Q: The target is the type I-B CRISPR-associated protein Cas8b1/Cst1 from a Gammaproteobacteria bacterium: MKEKYEGSCHCGKVRFEAELDPADALVCDCSICTKKGVVIGRLDEEDFTLLTPLEELTLYQFNKRIAKHYFCPVCGIHTFNRPRSAPERWVVNLRCLAGIDLAAIEPQQIHGSQLD

The starting binder is an antibody Fv: VH: QVQLQQSDAELVKPGASVKISCKASGYTSTNNLAHWAKQKPEQGLEWIGYILFTDGFTKYNEKFKGKATLTADKSSSTAYMQLNSLTSEDSAVYFCKRNSNDHWGQGTTLTVSS VL: DIQMTQSPASLSVSVGETVTITCRASENIIRDLAWYQQKQGKSPQLLVYAASRLADGVPSRFSGSGSGTQYSLKINSLQSEDFGSYYCQHTYISSRTFGGGTRLEIK

Folding the sequences together gives this model.
Amino acid sequence: MKEKYEGSCHCGKVRFEAELDPADALVCDCSICTKKGVVIGRLDEEDFTLLTPLEELTLYQFNKRIAKHYFCPVCGIHTFNRPRSAPERWVVNLRCLAGIDLAAIEPQQIHGSQLD
Amino acid sequence: QVQLQQSDAELVKPGASVKISCKASGYTSTNNLAHWAKQKPEQGLEWIGYILFTDGFTKYNEKFKGKATLTADKSSSTAYMQLNSLTSEDSAVYFCKRNSNDHWGQGTTLTVSS
Amino acid sequence: DIQMTQSPASLSVSVGETVTITCRASENIIRDLAWYQQKQGKSPQLLVYAASRLADGVPSRFSGSGSGTQYSLKINSLQSEDFGSYYCQHTYISSRTFGGGTRLEIK
Repeated sequence: MKEKYEGSCHCGKVRFEAELDPADALVCDCSICTKKGVVIGRLDEEDFTLLTPLEELTLYQFNKRIAKHYFCPVCGIHTFNRPRSAPERWVVNLRCLAGIDLAAIEPQQIHGSQLD
Repeated sequence: QVQLQQSDAELVKPGASVKISCKASGYTSTNNLAHWAKQKPEQGLEWIGYILFTDGFTKYNEKFKGKATLTADKSSSTAYMQLNSLTSEDSAVYFCKRNSNDHWGQGTTLTVSS
Repeated sequence: DIQMTQSPASLSVSVGETVTITCRASENIIRDLAWYQQKQGKSPQLLVYAASRLADGVPSRFSGSGSGTQYSLKINSLQSEDFGSYYCQHTYISSRTFGGGTRLEIK
């Protein structure tokens, strides 16, 4: 069921809200997602509300610089990103969401490594 | 609910250009994206492309590269599509959809006639 | 780009019958699929998003299903207002292509 969740980094500096269904979770085998250890929630623009000014986050980009990966500048936690395949959408780190039972989630695997 | 208003129907000659608008008004707090689609009479829908208002990023269906140019004005919450070098094949209804809406706009009918 | 193959292209049915329309994606779209209804002379109206979730106000006789590359729209106990055209569209990547459409006509 699609529900609203509060999200944050570890130190609390980055705060956001995400409306999603955890049953739709993904994991990606590409190098950046593997190193993040991220469980991905996909959002459209209307499902994501950022409470911390975006310019206060650390931005990381590489290669063609289409994807935009955002990290807390204080604690270093990856919180969300603009994905390469759909830069108009958001991806959130489900590990950052309050009240989500990650042990109950069976994420679907996607194979971003086949494009690297 | 967001209200979508597309510009009025156009009758133009071959070789001309036209600019169609799509304005969103009312509740628009997350309305940063516009998609466009084409539908010829008695035919299906074709996705043309989209524009993201925040930075002007666009993506086009390959069939419409060179034909369509998408722009946006964030302050007026208006998306625009310019169609160039018009031919009779461009005669169609053009729909816009904003990300805050369940439905497409009312459509703008373009007639290209010699 | 992801190609969407929709079938049938047209279908003649009677009120009260059950209809199934299918949509096949050329690659896995992970349930990022929408269904639209379009009445003649009108704009497309959202019926289903995320493969199986009904848009607000859509009657429960409509249902969406599927995963991977295969998706279906089912209309149980067809009503006279259900005649028109139906389109699938993937919402997985930025290039949000449509299926070819299905015209649903009165028999």

Where do they meet?

A: The heavy chain (HC) reaches target E45, K68, P87 and E88, while the light chain (LC) engages a highly charged patch including D21, D24, R42 and R89. Numbering is sequential along each chain, and residues without a chain label are the target's. All structures here are predicted, and the binding outcomes are computed from them, not measured.

Q: What happens with Y to W at LC position 92 and I to W at LC 93, in CDR-L3?

A: Computed binding drops sharply. LC Y92 grazes R42, A86, R89 and I110, and LC I93 rests against S85. The variant cannot be placed reliably. The tryptophans may be too bulky, though neither can be blamed individually.

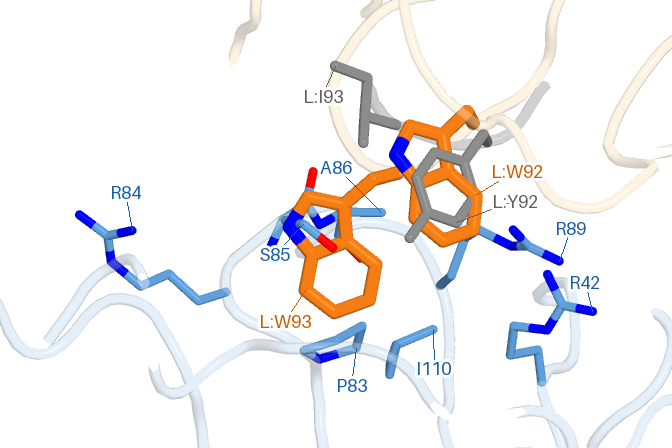
The LC 92 and 93 tryptophans appear near R42, S85 and R89, with old side chains gray, new ones orange and target residues blue. The close-ups each come from a single predicted structure, whose polar contacts are dashed; the discussion ignores those that don't recur across predictions.

Q: And L to Y at HC position 52, in CDR-H2?

A: Predicted binding is much weaker. The leucine lies against E88, whereas tyrosine yields no dependable arrangement of the complex, perhaps for lack of room for a ring.

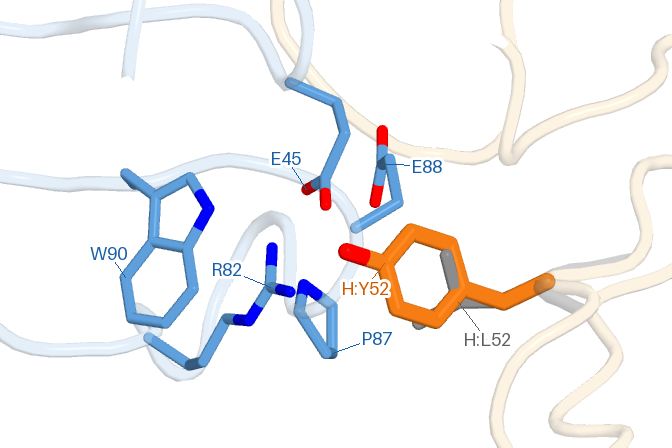
L to Y at HC 52, near P87 and E88.

Q: What about R to Y at LC position 53, in CDR-L2?

A: It is predicted to impair binding severely. Arginine forms salt bridges with D21 and D24, which neutral tyrosine cannot replace. That may be why the variant's placement becomes uncertain.

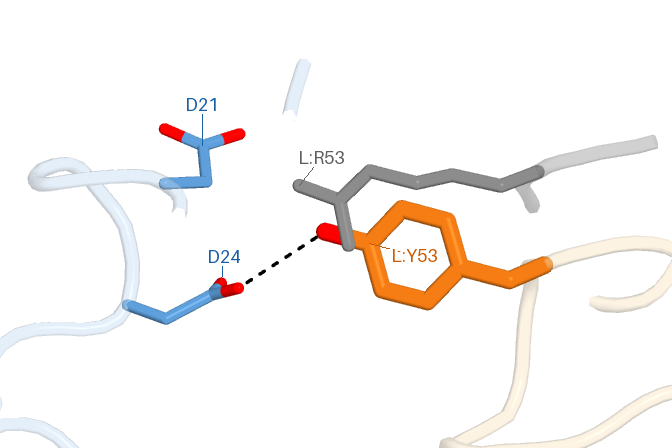
R to Y at LC 53, beside D21 and D24.

Q: How does I to T at LC position 29, in CDR-L1, fare?

A: Computed binding falls steeply, and no reliable pose emerges. The isoleucine only brushes R42, so contacts explain little; it may support the loop from within.

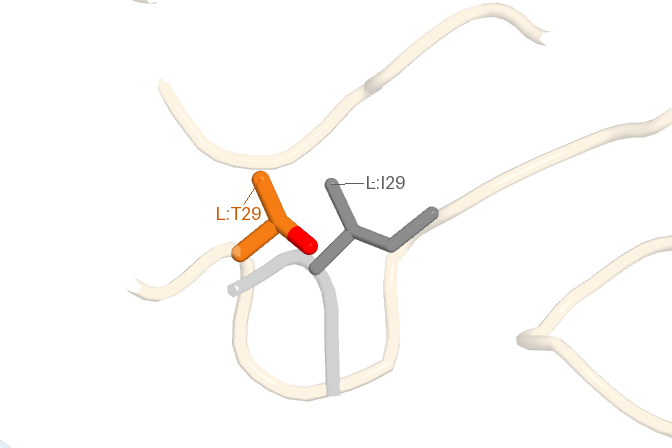
I to T at LC 29, with no target residue close enough to draw.

Q: What of I to V at LC position 30, in CDR-L1, with A to K at LC 55, in CDR-L2?

A: Predicted binding is stronger, and this variant replaces the start as the incumbent. Valine keeps isoleucine's packing against L26 and backbone hydrogen bond to R42. It also meets Q108, to which LC N28 gains a hydrogen bond. LC 55 has no consistent target contact before or after, but the credit cannot be divided between the substitutions.

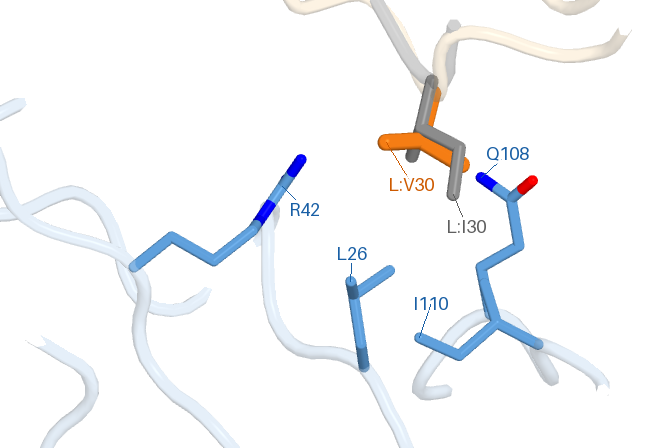
I to V at LC 30, among L26, R42 and Q108.

Q: And D to E at HC position 55, in CDR-H2?

A: Computed binding goes up, so the glutamate is carried forward. The salt bridge to K68 persists and another forms with R82, plausibly because the extra methylene lets the charge reach farther.

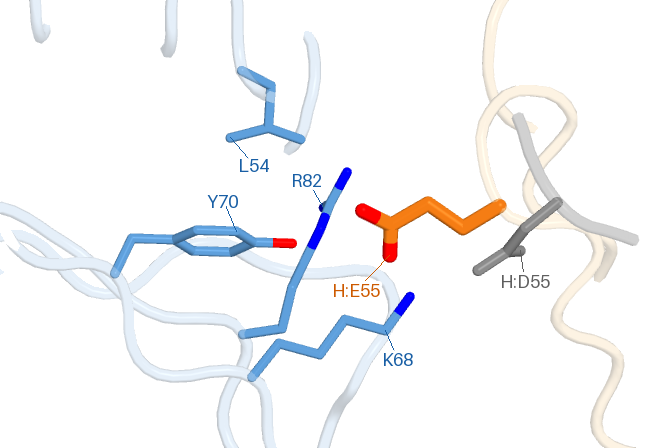
D to E at HC 55, near K68 and R82.

Q: What does N to R at HC position 101, in CDR-H3, do?

A: It is predicted to improve binding and joins the incumbent. Arginine retains asparagine's backbone hydrogen bond to E46, lies along D44 and E46, and forms salt bridges with D44 and D47. Matching this acidic stretch apparently outweighs the like charge of nearby K2. Elsewhere, HC S29 gains hydrogen bonds to E45 and R82.

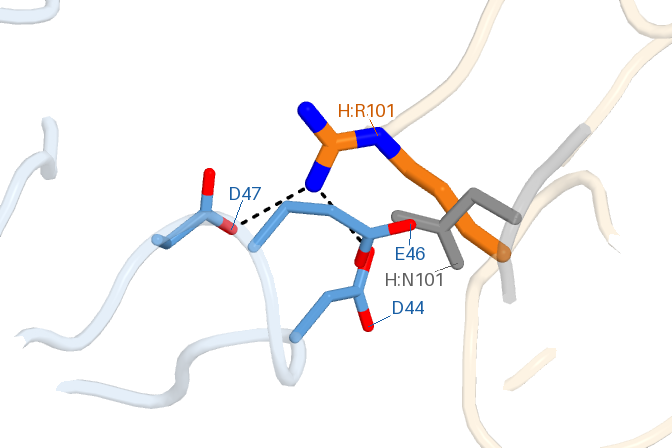
N to R at HC 101, with D44, E46 and D47.

Q: How about T to I at HC position 30, in CDR-H1?

A: Predicted binding is about the same, and the incumbent stays. Threonine touches L54 and hydrogen-bonds to R82; isoleucine, lacking a hydroxyl, leans on E45 instead. That packing may offset the losses, which include neighbouring hydrogen bonds to R82 and K68.

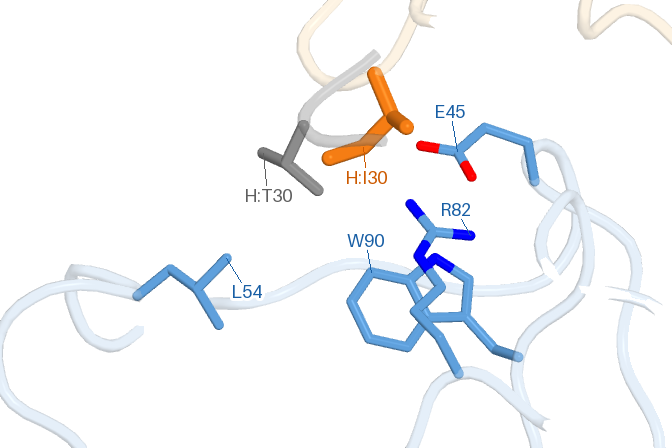
T to I at HC 30, among E45, L54 and R82.

Q: And Y to A at HC position 27, in the same loop?

A: Computed binding goes down. Tyrosine only skims E45, and alanine makes no lasting contact. However, HC S29, HC T30 and HC N31 lose interactions with R82, L54 and K68 respectively, suggesting that the ring helps position the loop.

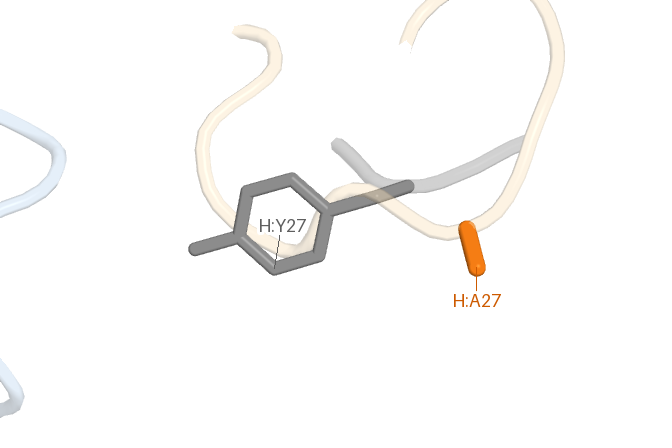
Y to A at HC 27, with no target residue near enough to show.

Q: What follows from R to Y at LC position 31, in CDR-L1, plus R to F at LC 96, in CDR-L3?

A: Predicted binding is far weaker. Salt bridges from LC R31 to D24 and LC R96 to E88 give way to glancing aromatic contacts, and LC T91 loses its backbone hydrogen bond to R89. LC R53 picks up D24, apparently without making up for the lost charge pairing.

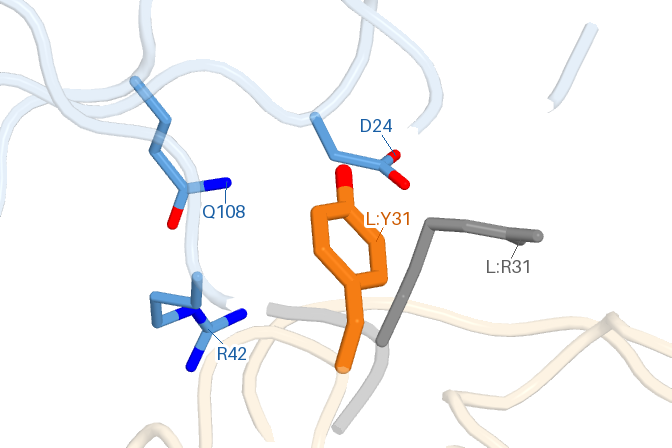
R to Y at LC 31, near D24, R42 and Q108.

Q: And R to L at LC position 31 alone?

A: This too is predicted to impair binding greatly. Leucine finds no steady partner, the D24 salt bridge disappears, and the binder shifts, rearranging CDR-H1 contacts. The arginine probably helps anchor the whole pose.

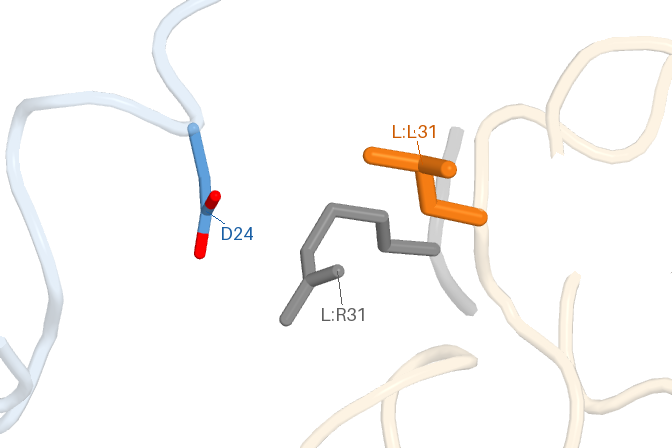
R to L at LC 31, beside D24.

Q: What about N to T at HC position 31, in CDR-H1?

A: Computed binding holds roughly level, so the incumbent keeps asparagine. Threonine gives up K68 but still touches R82 and hydrogen-bonds to the P87 backbone. A new hydrogen bond to R82 may compensate.

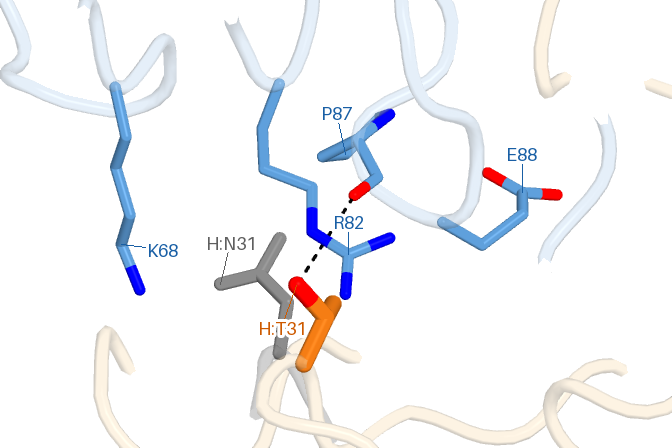
N to T at HC 31, with K68, R82 and P87.

Q: How does Y to V at LC position 92 turn out?

A: Predicted binding is much weaker. Tyrosine's light touches on S85, A86, I110 and L115 vanish, and CDR-H1 loses hydrogen bonds to R82, although contacts form elsewhere. The local losses seem small for such an effect, so the ring may help seat the binder.

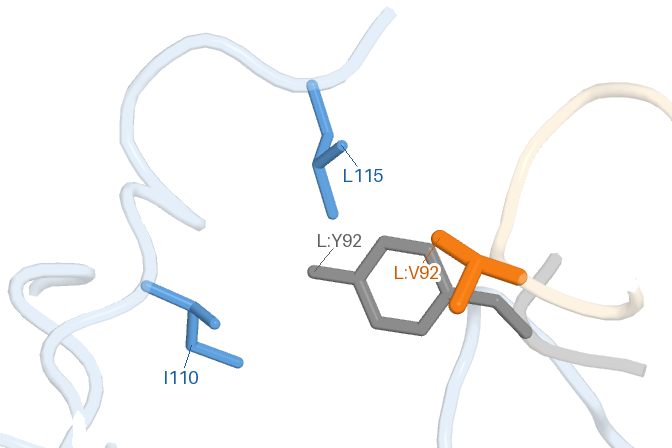
Y to V at LC 92, near I110 and L115.

Q: And D to E at LC position 32, in CDR-L1?

A: Computed binding barely moves, and the aspartate stays. Either acid forms salt bridges with R42 and R89, while a backbone hydrogen bond to R42 passes from LC V30 to LC Y92. Charge seems to matter more than length here.

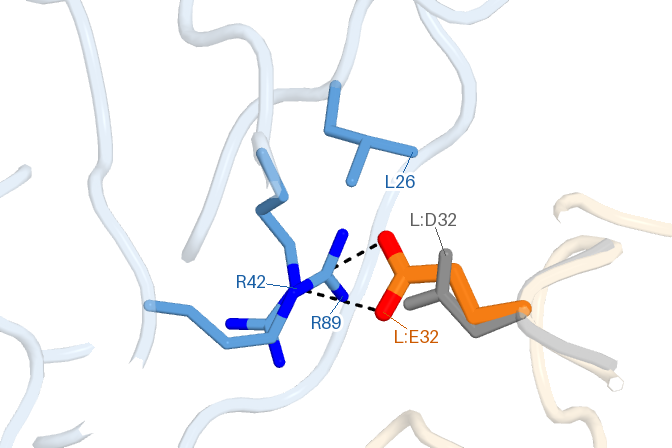
D to E at LC 32, with R42 and R89.

Q: What happens with L to F at HC position 52?

A: Computed binding goes down sharply. Phenylalanine keeps leucine's contact with P87 and adds E88, but HC S29 loses its hydrogen bonds to E45 and R82, and HC T30 leaves L54. Together with the tyrosine variant, this suggests that a ring here disturbs the surrounding fit.

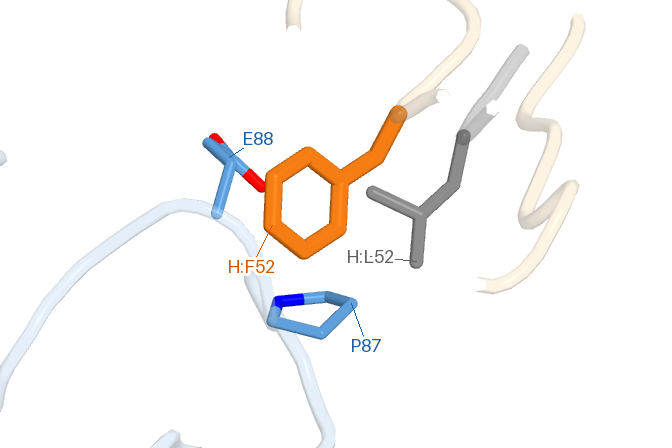
L to F at HC 52, beside P87 and E88.

Q: And R to T at HC position 101?

A: Predicted binding is weaker. Short, neutral threonine merely grazes E46, the salt bridges to D44 and D47 are gone, and the binder moves. This supports the value of a long, positive side chain here.

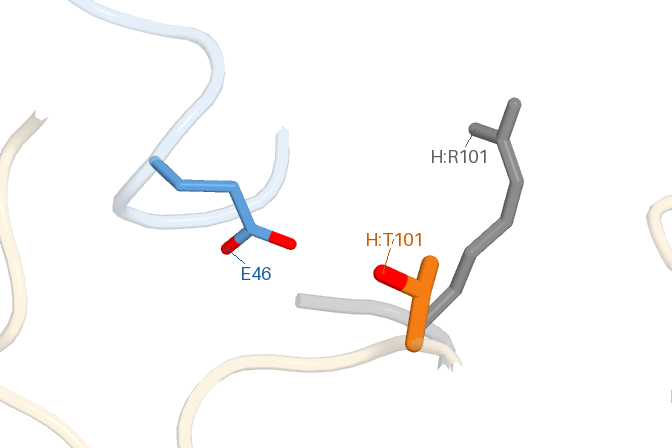
R to T at HC 101, near E46.

Q: What about H to K at HC position 35, in CDR-H1?

A: Predicted binding is essentially unchanged, and the incumbent stands. Histidine's hydrogen bond to E88 becomes a salt bridge, whose benefit may be cancelled by the cost of removing water from lysine's charge.

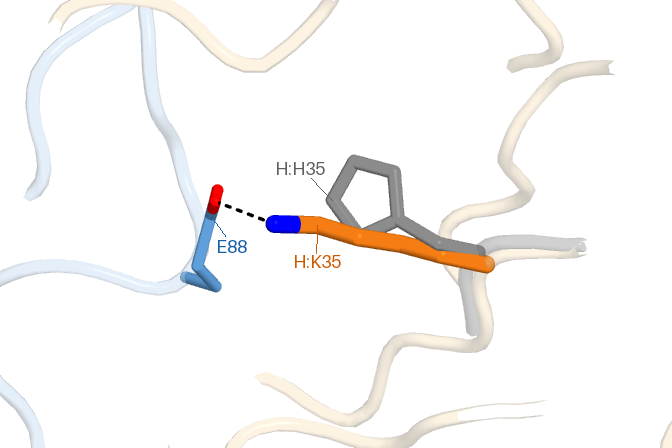
H to K at HC 35, beside E88.

Q: Which design is best overall?

A: The one combining LC V30, LC K55, HC E55 and HC R101. Its interface is confidently modelled, and its predicted binding is far stronger than the start's: VH: QVQLQQSDAELVKPGASVKISCKASGYTSTNNLAHWAKQKPEQGLEWIGYILFTEGFTKYNEKFKGKATLTADKSSSTAYMQLNSLTSEDSAVYFCKRNSRDHWGQGTTLTVSS VL: DIQMTQSPASLSVSVGETVTITCRASENIVRDLAWYQQKQGKSPQLLVYAASRLKDGVPSRFSGSGSGTQYSLKINSLQSEDFGSYYCQHTYISSRTFGGGTRLEIK

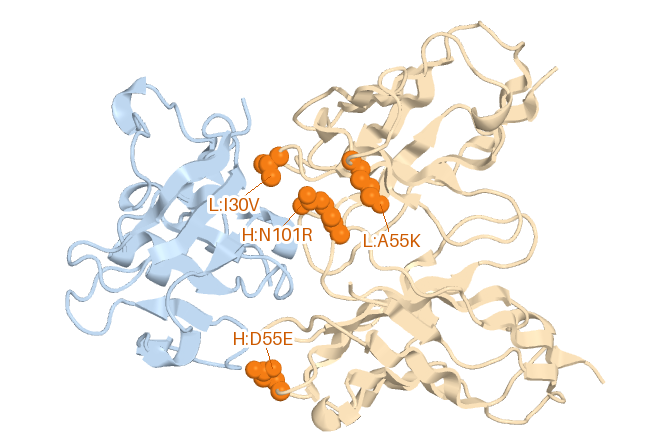
The whole final complex, with the target pale blue, the binder pale orange and side chains that differ from the start as orange spheres.

Q: So what does this target want from a binder?

A: The predictions favor charges matched patch by patch: arginine at HC 101 for D44 and D47, arginine at LC 31 for D24, glutamate at HC 55 near K68 and R82, and either acid at LC 32 for R42 and R89. They also favor keeping LC R53, although its starting salt bridges are absent from the final model, and possibly LC R96 opposite E88, whose effect is never isolated.

Between the charges, the favored design has aliphatic side chains, with HC L52 against P87 and LC V30 against L26, while small polar CDR-H1 residues hydrogen-bond to E45, K68 and R82. HC 30, 31 and 35 each tolerate a substitution.

The predictions argue against aromatic rings at HC 52, paired tryptophans at LC 92 and 93, and shrinking HC Y27, LC I29 or LC Y92, which appear to matter despite making little contact with the target.